# Designing an antibody Fv against DivK

The target is the bacterial polar-differentiation response regulator DivK.

Target sequence: MSKKVLVVEDDPRSLKLVRDLVEALGYQALEAMNGLDGVIMAEEQHPDLIFMDIQMPVMDGLEAIKRIRALPSNNSIPIIVLTAYSLPTEESEIRASGCNDLMTKPIDTRRLVALLHEYLGAA

Starting Fv, numbered sequentially along each chain: VH: QVQLVQSGAEVKKPGSSVKVSCKASGGSFSRRGIGWVRQAPGQGLEWMGVIYLRVDYIDYPQRFQGRVTITADESTATAYMELRSLRSDDTAVYYCARPSEEYYRYGVLAYWGQGTLVTVSS VL: DIQMTQSPSSLSASVGDRVTITCRASDMIFNSLNWYQHKPGEAPKLLIYSDDKLHTGVPSRFSGSGSGTDFTLTINNLQPEDFATYYCQQYFSATPSFGGGTKVEIK

This is the structural model for those sequences.
């Protein structure tokens, strides 16, 4: 039974890139295109790890993380933030949100693979 | 098999408020959001807001902020939409709607109530 | 807010015709465009979701196409029960919004 990775990203090209890499490594990919759908899928689909973009329609990633951490169950799932921001103040806010790690865009595939292995181990 | 049954038609005076109920049956009440849509005579459909109890999410369009309140009672499987400070242009058929179990996206409205006519006249 | 513009506002057609209805979004949307059929005295009925996916139980003569800002509903082999008003609706942004509607009338 493969581990499940939820990818929450509103840009179809970025979503496809992360999904394809997740699947190539032997994990099952789940997809959401905004923070609200991400919270719903975290609650219902029980992913083992979440990649979460910050800027999204309907609900941004910081609000989504807050809501996931407030769920009655599934509230400790590892969350890795995907961000275009690199300023120290923005990074500090992201790290205070309850996420486990962050990665700047554009996505470094070596870094992404390393994070998956760190949090999930072998597929 | 999901059914949404709304309260009956109402006639209201300007300045008053109306509270329309939407009772769900034949499925899990809290697993999907309940949205509200209205249609004034001769007009198209207009989104009014949503409640999604399971994830503690409520949202209203800016034009209805301060005038609309959407609530839900999980024990009775009933959602409510209250519109305050009624004007004559609030005369419309008000619908509740929700996604089917196969859709997670709250904006995909597969099930609709029968509609509630609210008439605002002096 | 994302505004949805439908055209035409009405059209006349005969049973058996192929009709097309267009919908344009004021900003890019992704996998978030629905089509509804609405008849007087009835609640709206979902036809198409996520741009081009047919809702369960909807006849295959209905199809959706397009992406980004430009979307089309096509009805092949128009049937008597298809005379109605059709609405597109986006749900990409926080405030879902509907197009103005297209009334399909018998010629």
């Amino acid at each position: 039974m493969s581990k499940k990775v939820l990818v929450v990203e509103d840009d179809p090209r970025s979503l496809k890139l992360v999904r394809d890499l997740v699947e190539a490594l032997g994990y099952q990919a789940l997809e959401a295109m905004n923070g609200l759908d991400g919270v719903i899928m975290a609650e219902e689909q029980h992913p083992d790890l979440i990649f979460m973009d910050i800027q999204m329609p309907v609900m941004d990633g910081l609000e989504a993380i807050k809501r996931i951490r407030a769920l009655p169950s599934n509230n400790s799932i590892p969350i890795i933030v995907l961000t275009a921001y690199s300023l120290p103040t923005e990074e500090s806010e992201i790290r205070a949100s309850g996420c486990n790690d962050l990665m700047t865009k554009p996505i470094d595939t070596r870094r992404l693979v390393a994070l998956l292995h760190e949090y999930l181990g072998a597929a | 098999q999901v059914q949404l049954v709304q309260s009956g038609a109402e006639v209201k005076k300007p300045g008053s408020s109306v509270k329309v109920s939407c009772k769900a049956s034949g499925g899990s009440f809290s697993r999907r959001g309940i949205g509200w849509v209205r249609q004034a005579p001769g007009q198209g459909l207009e989104w009014m807001g949503v409640i999604y109890l399971r994830v503690d999410y409520i949202d209203y369009p800016q034009r209805f902020q301060g005038r609309v309140t959407i609530t839900a009672d999980e024990s009775t499987a009933t959602a409510y939409m209250e519109l305050r400070s009624l004007r004559s242009d609030d005369t419309a058929v008000y619908y509740c709607a929700r996604p089917s179990e196969e859709y997670y996206r709250y904006g995909v409205l597969a099930y609709w109530g029968q509609g509630t006519l609210v008439t605002v006249s002096s | 807010d994302i505004q949805m513009t439908q055209s035409p506002s009405s059209l006349s057609a005969s049973v058996g015709d192929r009709v097309t209805i267009t919908c344009r979004a004021s900003d890019m949307i992704f996998n978030s465009l629905n089509w509804y059929q609405h008849k007087p005295g009835e609640a709206p009925k979902l036809l198409i979701y996520s741009d081009d996916k047919l809702h369960t139980g909807v006849p295959s003569r209905f199809s959706g196409s397009g992406s980004g800002t430009d979307f089309t509903l096509t009805i092949n082999n128009l049937q008597p029960e298809d005379f109605a008003t059709y609405y597109c609706q986006q749900y990409f942004s926080a405030t879902p919004s509907f197009g103005g509607g297209t009334k399909v009338e018998i010629k």

All structures and binding effects described here come from computation, not from experiment.

## CDR-H2 and its neighbouring loops

Trial 1 substitutes VH Y52H/R54L/Y104P, and predicted binding is greatly reduced. In the starting design, our first baseline, VH Y52 rests on target I40, VH R54 forms a salt bridge with target E43, and VH Y104 lies against target E44 and Q45, hydrogen-bonding to the latter. The variant has no reliable pose. Leucine cannot replace the charge pairing, but the loss cannot be assigned to one substitution.

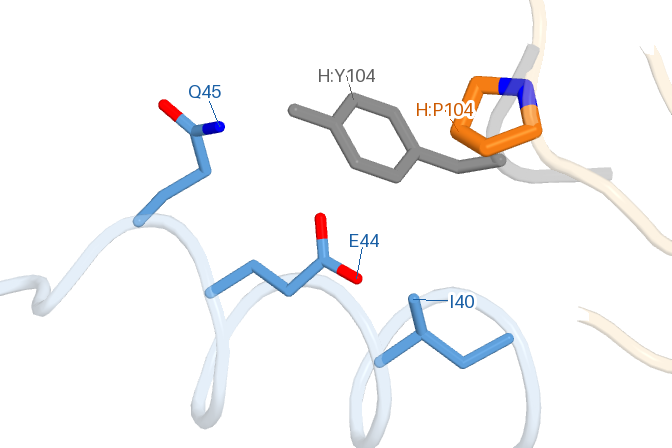
VH Y104P laid onto the baseline pose near target I40, E44 and Q45, with the old side chain gray, the new one orange and the target blue. Throughout, dashed lines are the polar contacts of just the one model drawn; the text follows the consensus of the predictions, so the two can differ.

In trial 2, VH Y52F with VL F30Y/F92T badly underperforms in silico. In the baseline, VL F30 covers target P12 and M33, and VL F92 covers target P57. The variant cannot be placed with confidence. The two aromatic swaps are mild, so trading a ring for a small, polar threonine beside the target's proline is a plausible cause.

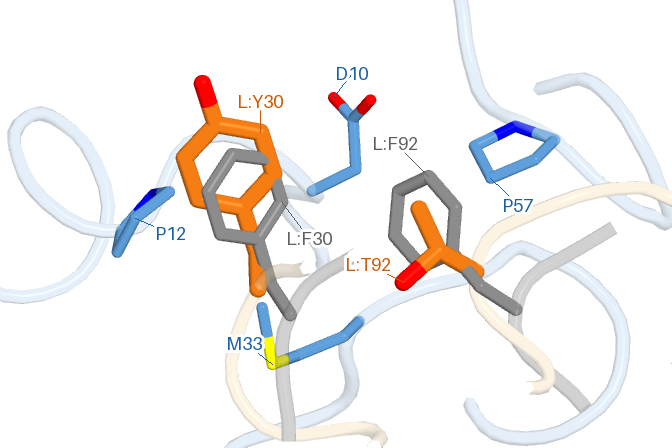
VL F30Y/F92T with target D10, P12, M33 and P57.

Trial 3, VH Y52M/V55F with VL A94L, is predicted to bind much worse. VH V55 normally nestles against target V39 and I40 and makes a backbone hydrogen bond to target R67, while VL A94 just grazes target V58. Enlarging either might crowd the interface, though no dependable pose emerges to show it.

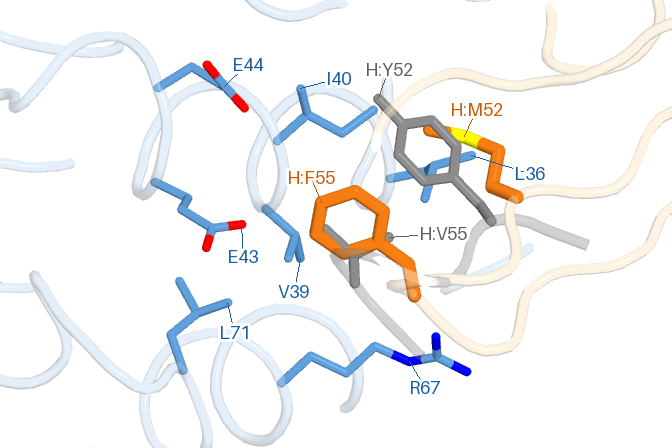
VH Y52M/V55F with target L36, V39, I40, E43, E44, R67 and L71.

## The CDR3 loops

With VH Y103N/L109F and VL Y91R in trial 4, predicted binding is essentially unchanged. None of the original residues touches the target consistently, and neither new VH residue does. VL R91 forms a salt bridge with target D37 as VH R105 loses its own, so one arginine may simply be standing in for another. VH Y106 gains a backbone hydrogen bond to that aspartate, and VL A94 settles against target V58. The baseline stays.

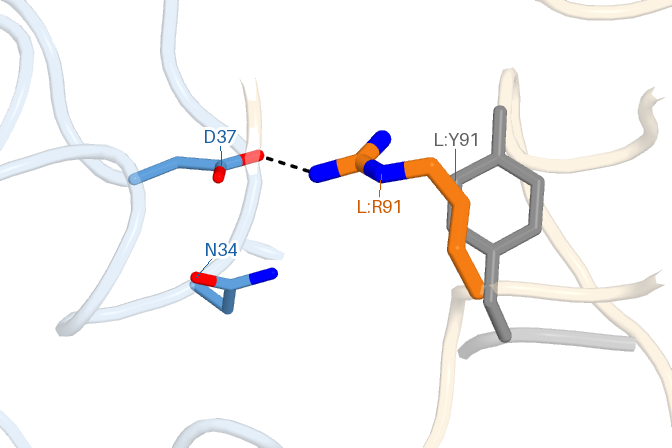
VL Y91R with target N34 and D37.

Trial 5 combines VH D56G with VL F92Y/A94L and is far inferior by the score. The baseline has a backbone hydrogen bond between VH D56 and target R67, and VL F92 on target P57; the variant's pose is uncertain. Glycine may loosen CDR-H2. Alternatively, VL A94L, shared with trial 3, may be too bulky beside target V58.

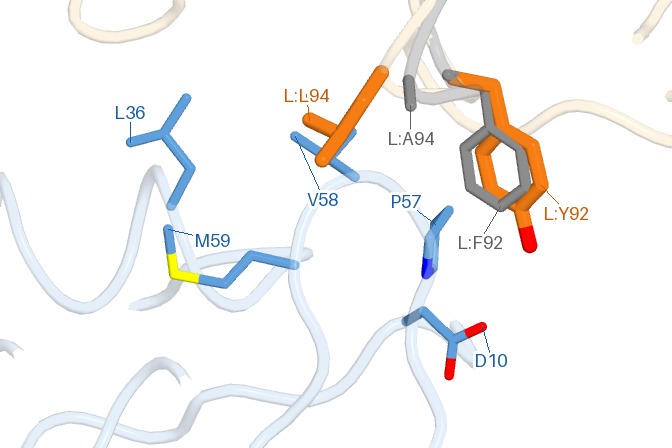
VL F92Y/A94L laid onto the baseline pose near target D10, L36, P57, V58 and M59.

## CDR-H2 and CDR-H1

Trial 6 makes a single substitution, VH Y57Q, which is predicted to be very harmful. The tyrosine lies on target L36 and M59, and with glutamine there is no trustworthy pose. A flexible, polar side chain is probably a poor replacement for a flat ring on this hydrophobic patch.

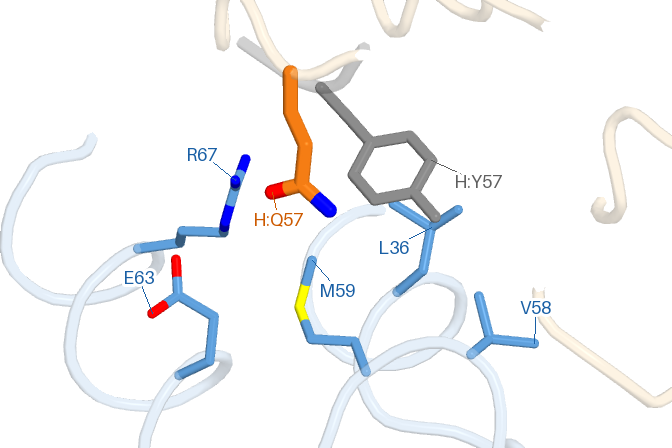
VH Y57Q laid onto the baseline pose near target L36, V58, M59, E63 and R67.

VH Y57F, in trial 7, also underperforms in silico, though less severely. Phenylalanine keeps a ring to offer target L36 and M59, yet the pose is again uncertain. Both ring and hydroxyl therefore seem to matter, although the baseline contacts do not reveal what the hydroxyl does.

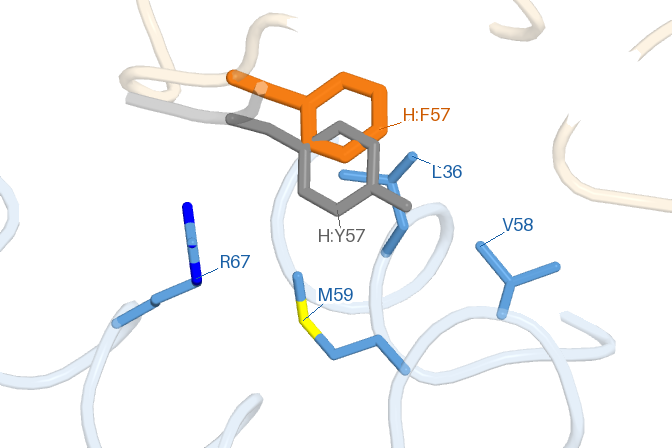
VH Y57F with target L36, V58, M59 and R67.

Trial 8, VH R31K/Y52F/D56L, is predicted to be harmless but no help. VH K31 only brushes target E44, where arginine made a salt bridge. VH F52 still rests on target I40, and VH L56 keeps the hydrogen bond to target R67, as a backbone interaction allows. The bond between the VH Y106 backbone and target D37 reappears. Tolerance of VH Y52F here points toward the VL substitutions in trial 2.

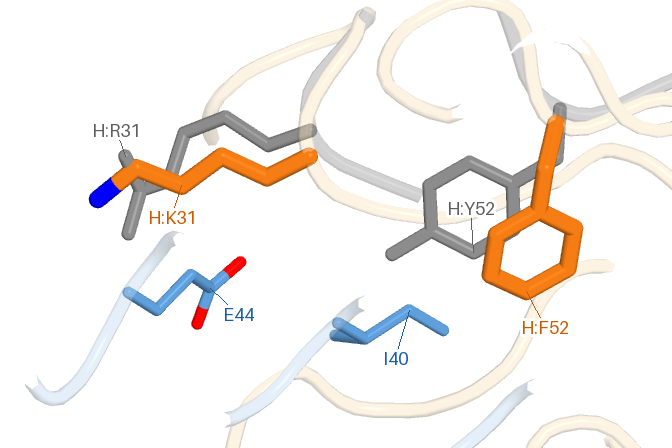
VH R31K/Y52F with target I40 and E44.

For trial 9, VH R32L with VL Y91R/P96I, predicted binding is sharply reduced and no clear pose is found. Leucine cannot make the salt bridge that VH R32 forms with target E44. VL Y91R was tolerated in trial 4, so suspicion falls on that lost charge or on VL P96, which makes no steady contact but may shape CDR-L3.

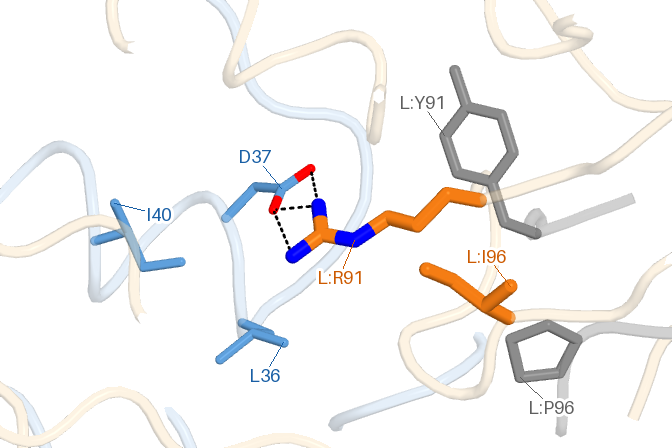
VL Y91R/P96I with target L36, D37 and I40.

## Around CDR-L1

In trial 10, VL S32Q outperforms the baseline in silico. Serine has no lasting contact, whereas the longer glutamine reaches target M33, which VL N31 largely releases. VH Y104 adds a hydrogen bond to target E44, and the VH Y106 backbone bonds to target D37 as VH R105 loses its salt bridge there. The extra reach may help seat the interface. This variant becomes the baseline.

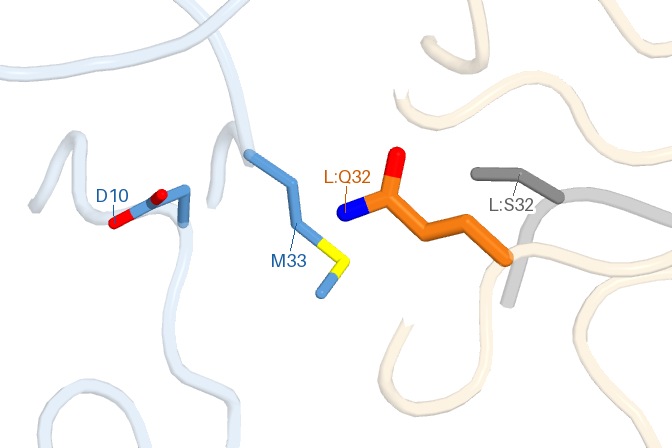
VL S32Q with target D10 and M33.

Trial 11, VH Y57D/Y104F with VL N31S, is predicted to bind far worse, and its pose is unresolved. Phenylalanine lacks the hydroxyl of VH Y104, a residue that hydrogen-bonds to target E44 and Q45, while VL N31 had only marginal contacts. Given trials 6 and 7, putting a charged aspartate against target L36 and M59 could be enough to explain the drop.

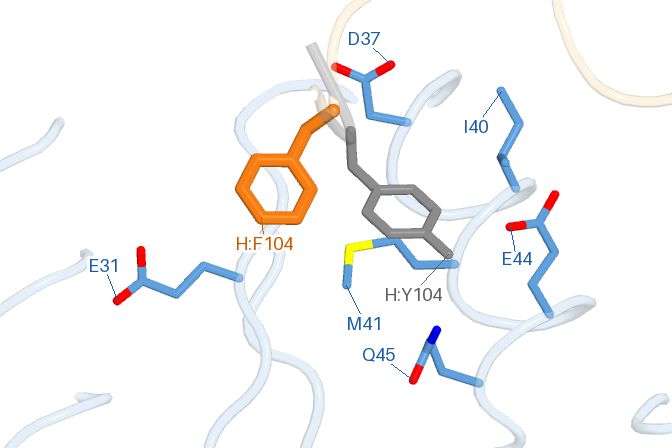
VH Y104F laid onto the baseline pose near target E31, D37, I40, M41, E44 and Q45.

VL F30Y alone, in trial 12, leaves predicted binding about the same. Phenylalanine touches target D11 and P12, and tyrosine keeps the contact with the proline. Either ring seems to serve, which further implicates VL F92T in trial 2. The substitution is not adopted here.

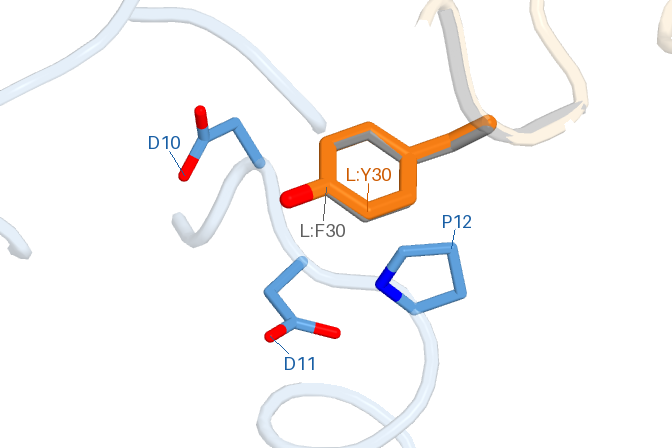
VL F30Y with target D10, D11 and P12.

## CDR-H3 and the VL loops

Trial 13 brings together VH Y52I/Y104P and VL Y91R, and predicted binding is improved. VH position 52 shifts from target I40 to L36, a good hydrophobic partner for isoleucine. VH P104 gives up the tyrosine's hydrogen bonds and its packing on target I40, M41, E44 and Q45. Meanwhile, VL R91 forms a salt bridge with target D37, and VH R105 lies across target D37 and M41, hydrogen-bonding to the backbone of target E31.

The proline may reshape CDR-H3 so that both arginines fit, but no substitution can be credited alone. All three enter the baseline. Since VH Y104P also appeared in trial 1, its effect likely depends on what accompanies it.

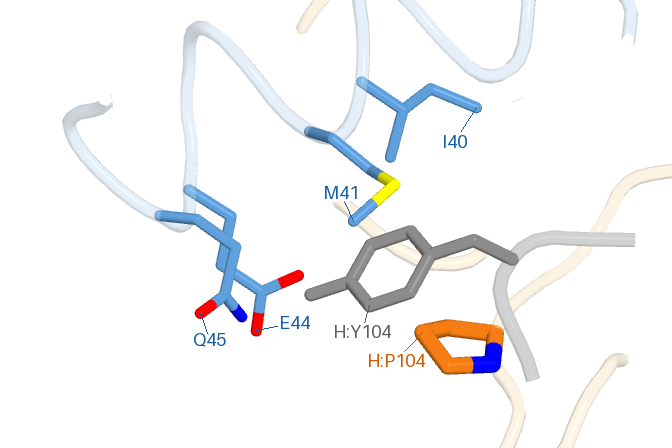
VH Y104P with target I40, M41, E44 and Q45.

Trial 14, VH Y106F with VL F30Y/F92W, is superior by the score. VH F106 keeps the tyrosine's packing on target L36 and V58 and its backbone bond to target D37, and VL Y30 stays on target P12. The larger VL W92 spans target D10 as well as P57. VL A94 closes onto target V58, while VL Q32 leaves target M33. Tryptophan's broader coverage is a plausible, though not isolated, source of the gain. All three carry forward.

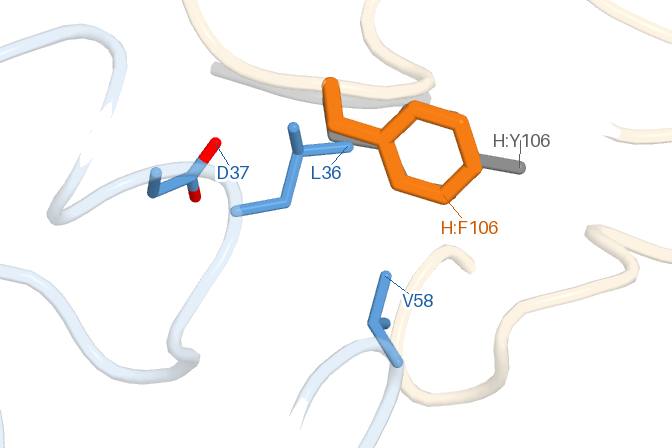
VH Y106F with target L36, D37 and V58.

In trial 15, VH R105L is predicted to bind about as well as the baseline. Leucine loses the hydrogen bond to the backbone of target E31 but still leans on target D37. With VL R91 pairing with that aspartate, a charge at VH 105 seems dispensable. The baseline keeps its arginine.

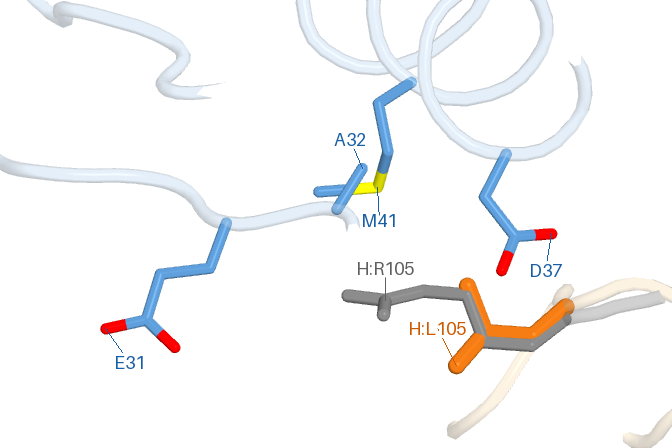
VH R105L with target E31, A32, D37 and M41.

Trial 16, VH S100G with VL K53N/H55Q, is predicted to be helpful. None of these positions holds a steady target contact before or after. The only new feature is VH E101 approaching target E44, a like-charge pairing that should be unfavorable, so the contacts do not explain the gain. The variant becomes the baseline.

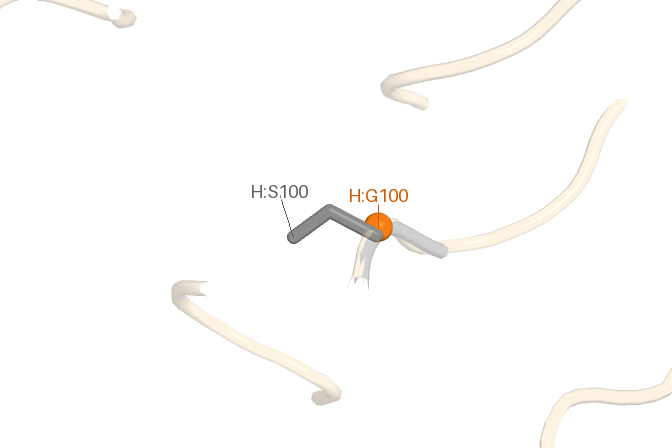
VH S100G, with no target residue close enough to be drawn.

## CDR-H1

Trial 17 substitutes VH R31A/R32N and VL S93R, and predicted binding is greatly reduced. In the baseline, VH R31 forms a salt bridge with target E43 and VH R32 with target E44. Their short, neutral replacements merely skim target I40 and E44, respectively. VL position 93 only grazes target V58 either way. VH E101 moves away from target E44, but that relief probably cannot offset the lost salt bridges.

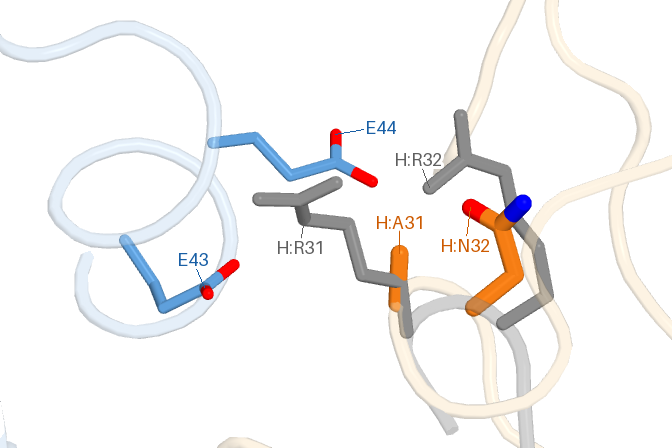
VH R31A/R32N with target E43 and E44.

## What DivK wants from a binder

The best design is the baseline from trial 16, carrying VH Y52I/S100G/Y104P/Y106F and VL F30Y/S32Q/K53N/H55Q/Y91R/F92W. It has a confidently modelled interface and is predicted to bind far better than the start.

Its sequence: VH: QVQLVQSGAEVKKPGSSVKVSCKASGGSFSRRGIGWVRQAPGQGLEWMGVIILRVDYIDYPQRFQGRVTITADESTATAYMELRSLRSDDTAVYYCARPGEEYPRFGVLAYWGQGTLVTVSS VL: DIQMTQSPSSLSASVGDRVTITCRASDMIYNQLNWYQHKPGEAPKLLIYSDDNLQTGVPSRFSGSGSGTDFTLTINNLQPEDFATYYCQQRWSATPSFGGGTKVEIK

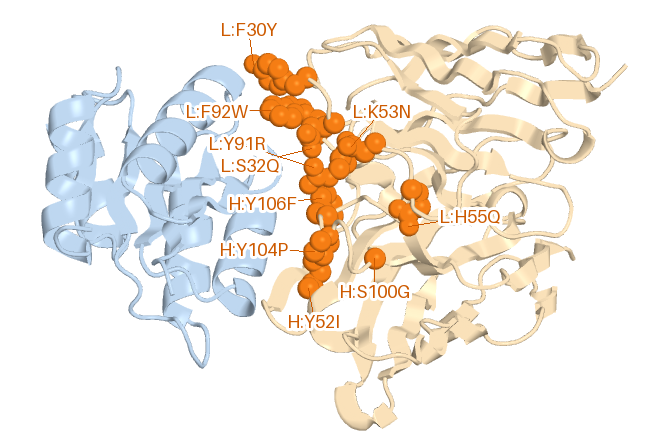
The final complex, with the target pale blue, the binder pale orange and side chains that differ from the start as orange spheres.

The predictions favor positive charge facing the target's acidic residues: arginines at VH 31, 32 and 54 for E43 and E44, and at VL 91 for D37. Lysine is tolerated at VH 31, as is leucine at VH 105.

They also favor hydrophobic cover for target L36, V39, I40, V58 and M59, supplied by VH I52, V55, Y57 and F106 and VL A94. Tyrosine at VH 57 has the most direct support, since even phenylalanine underperforms in silico. The target's prolines appear to suit rings, with phenylalanine or tyrosine at VL 30 for P12 and tryptophan at VL 92 for P57. Backbone hydrogen bonds to target R67 and D37 complete the interface.

The clearest things to avoid, by these predictions, are replacing VH Y57 and stripping the charge from CDR-H1. Bulk at VH 55 or VL 94, threonine at VL 92, leucine at VH 54 and glycine at VH 56 also look risky, though each was tested only alongside other substitutions.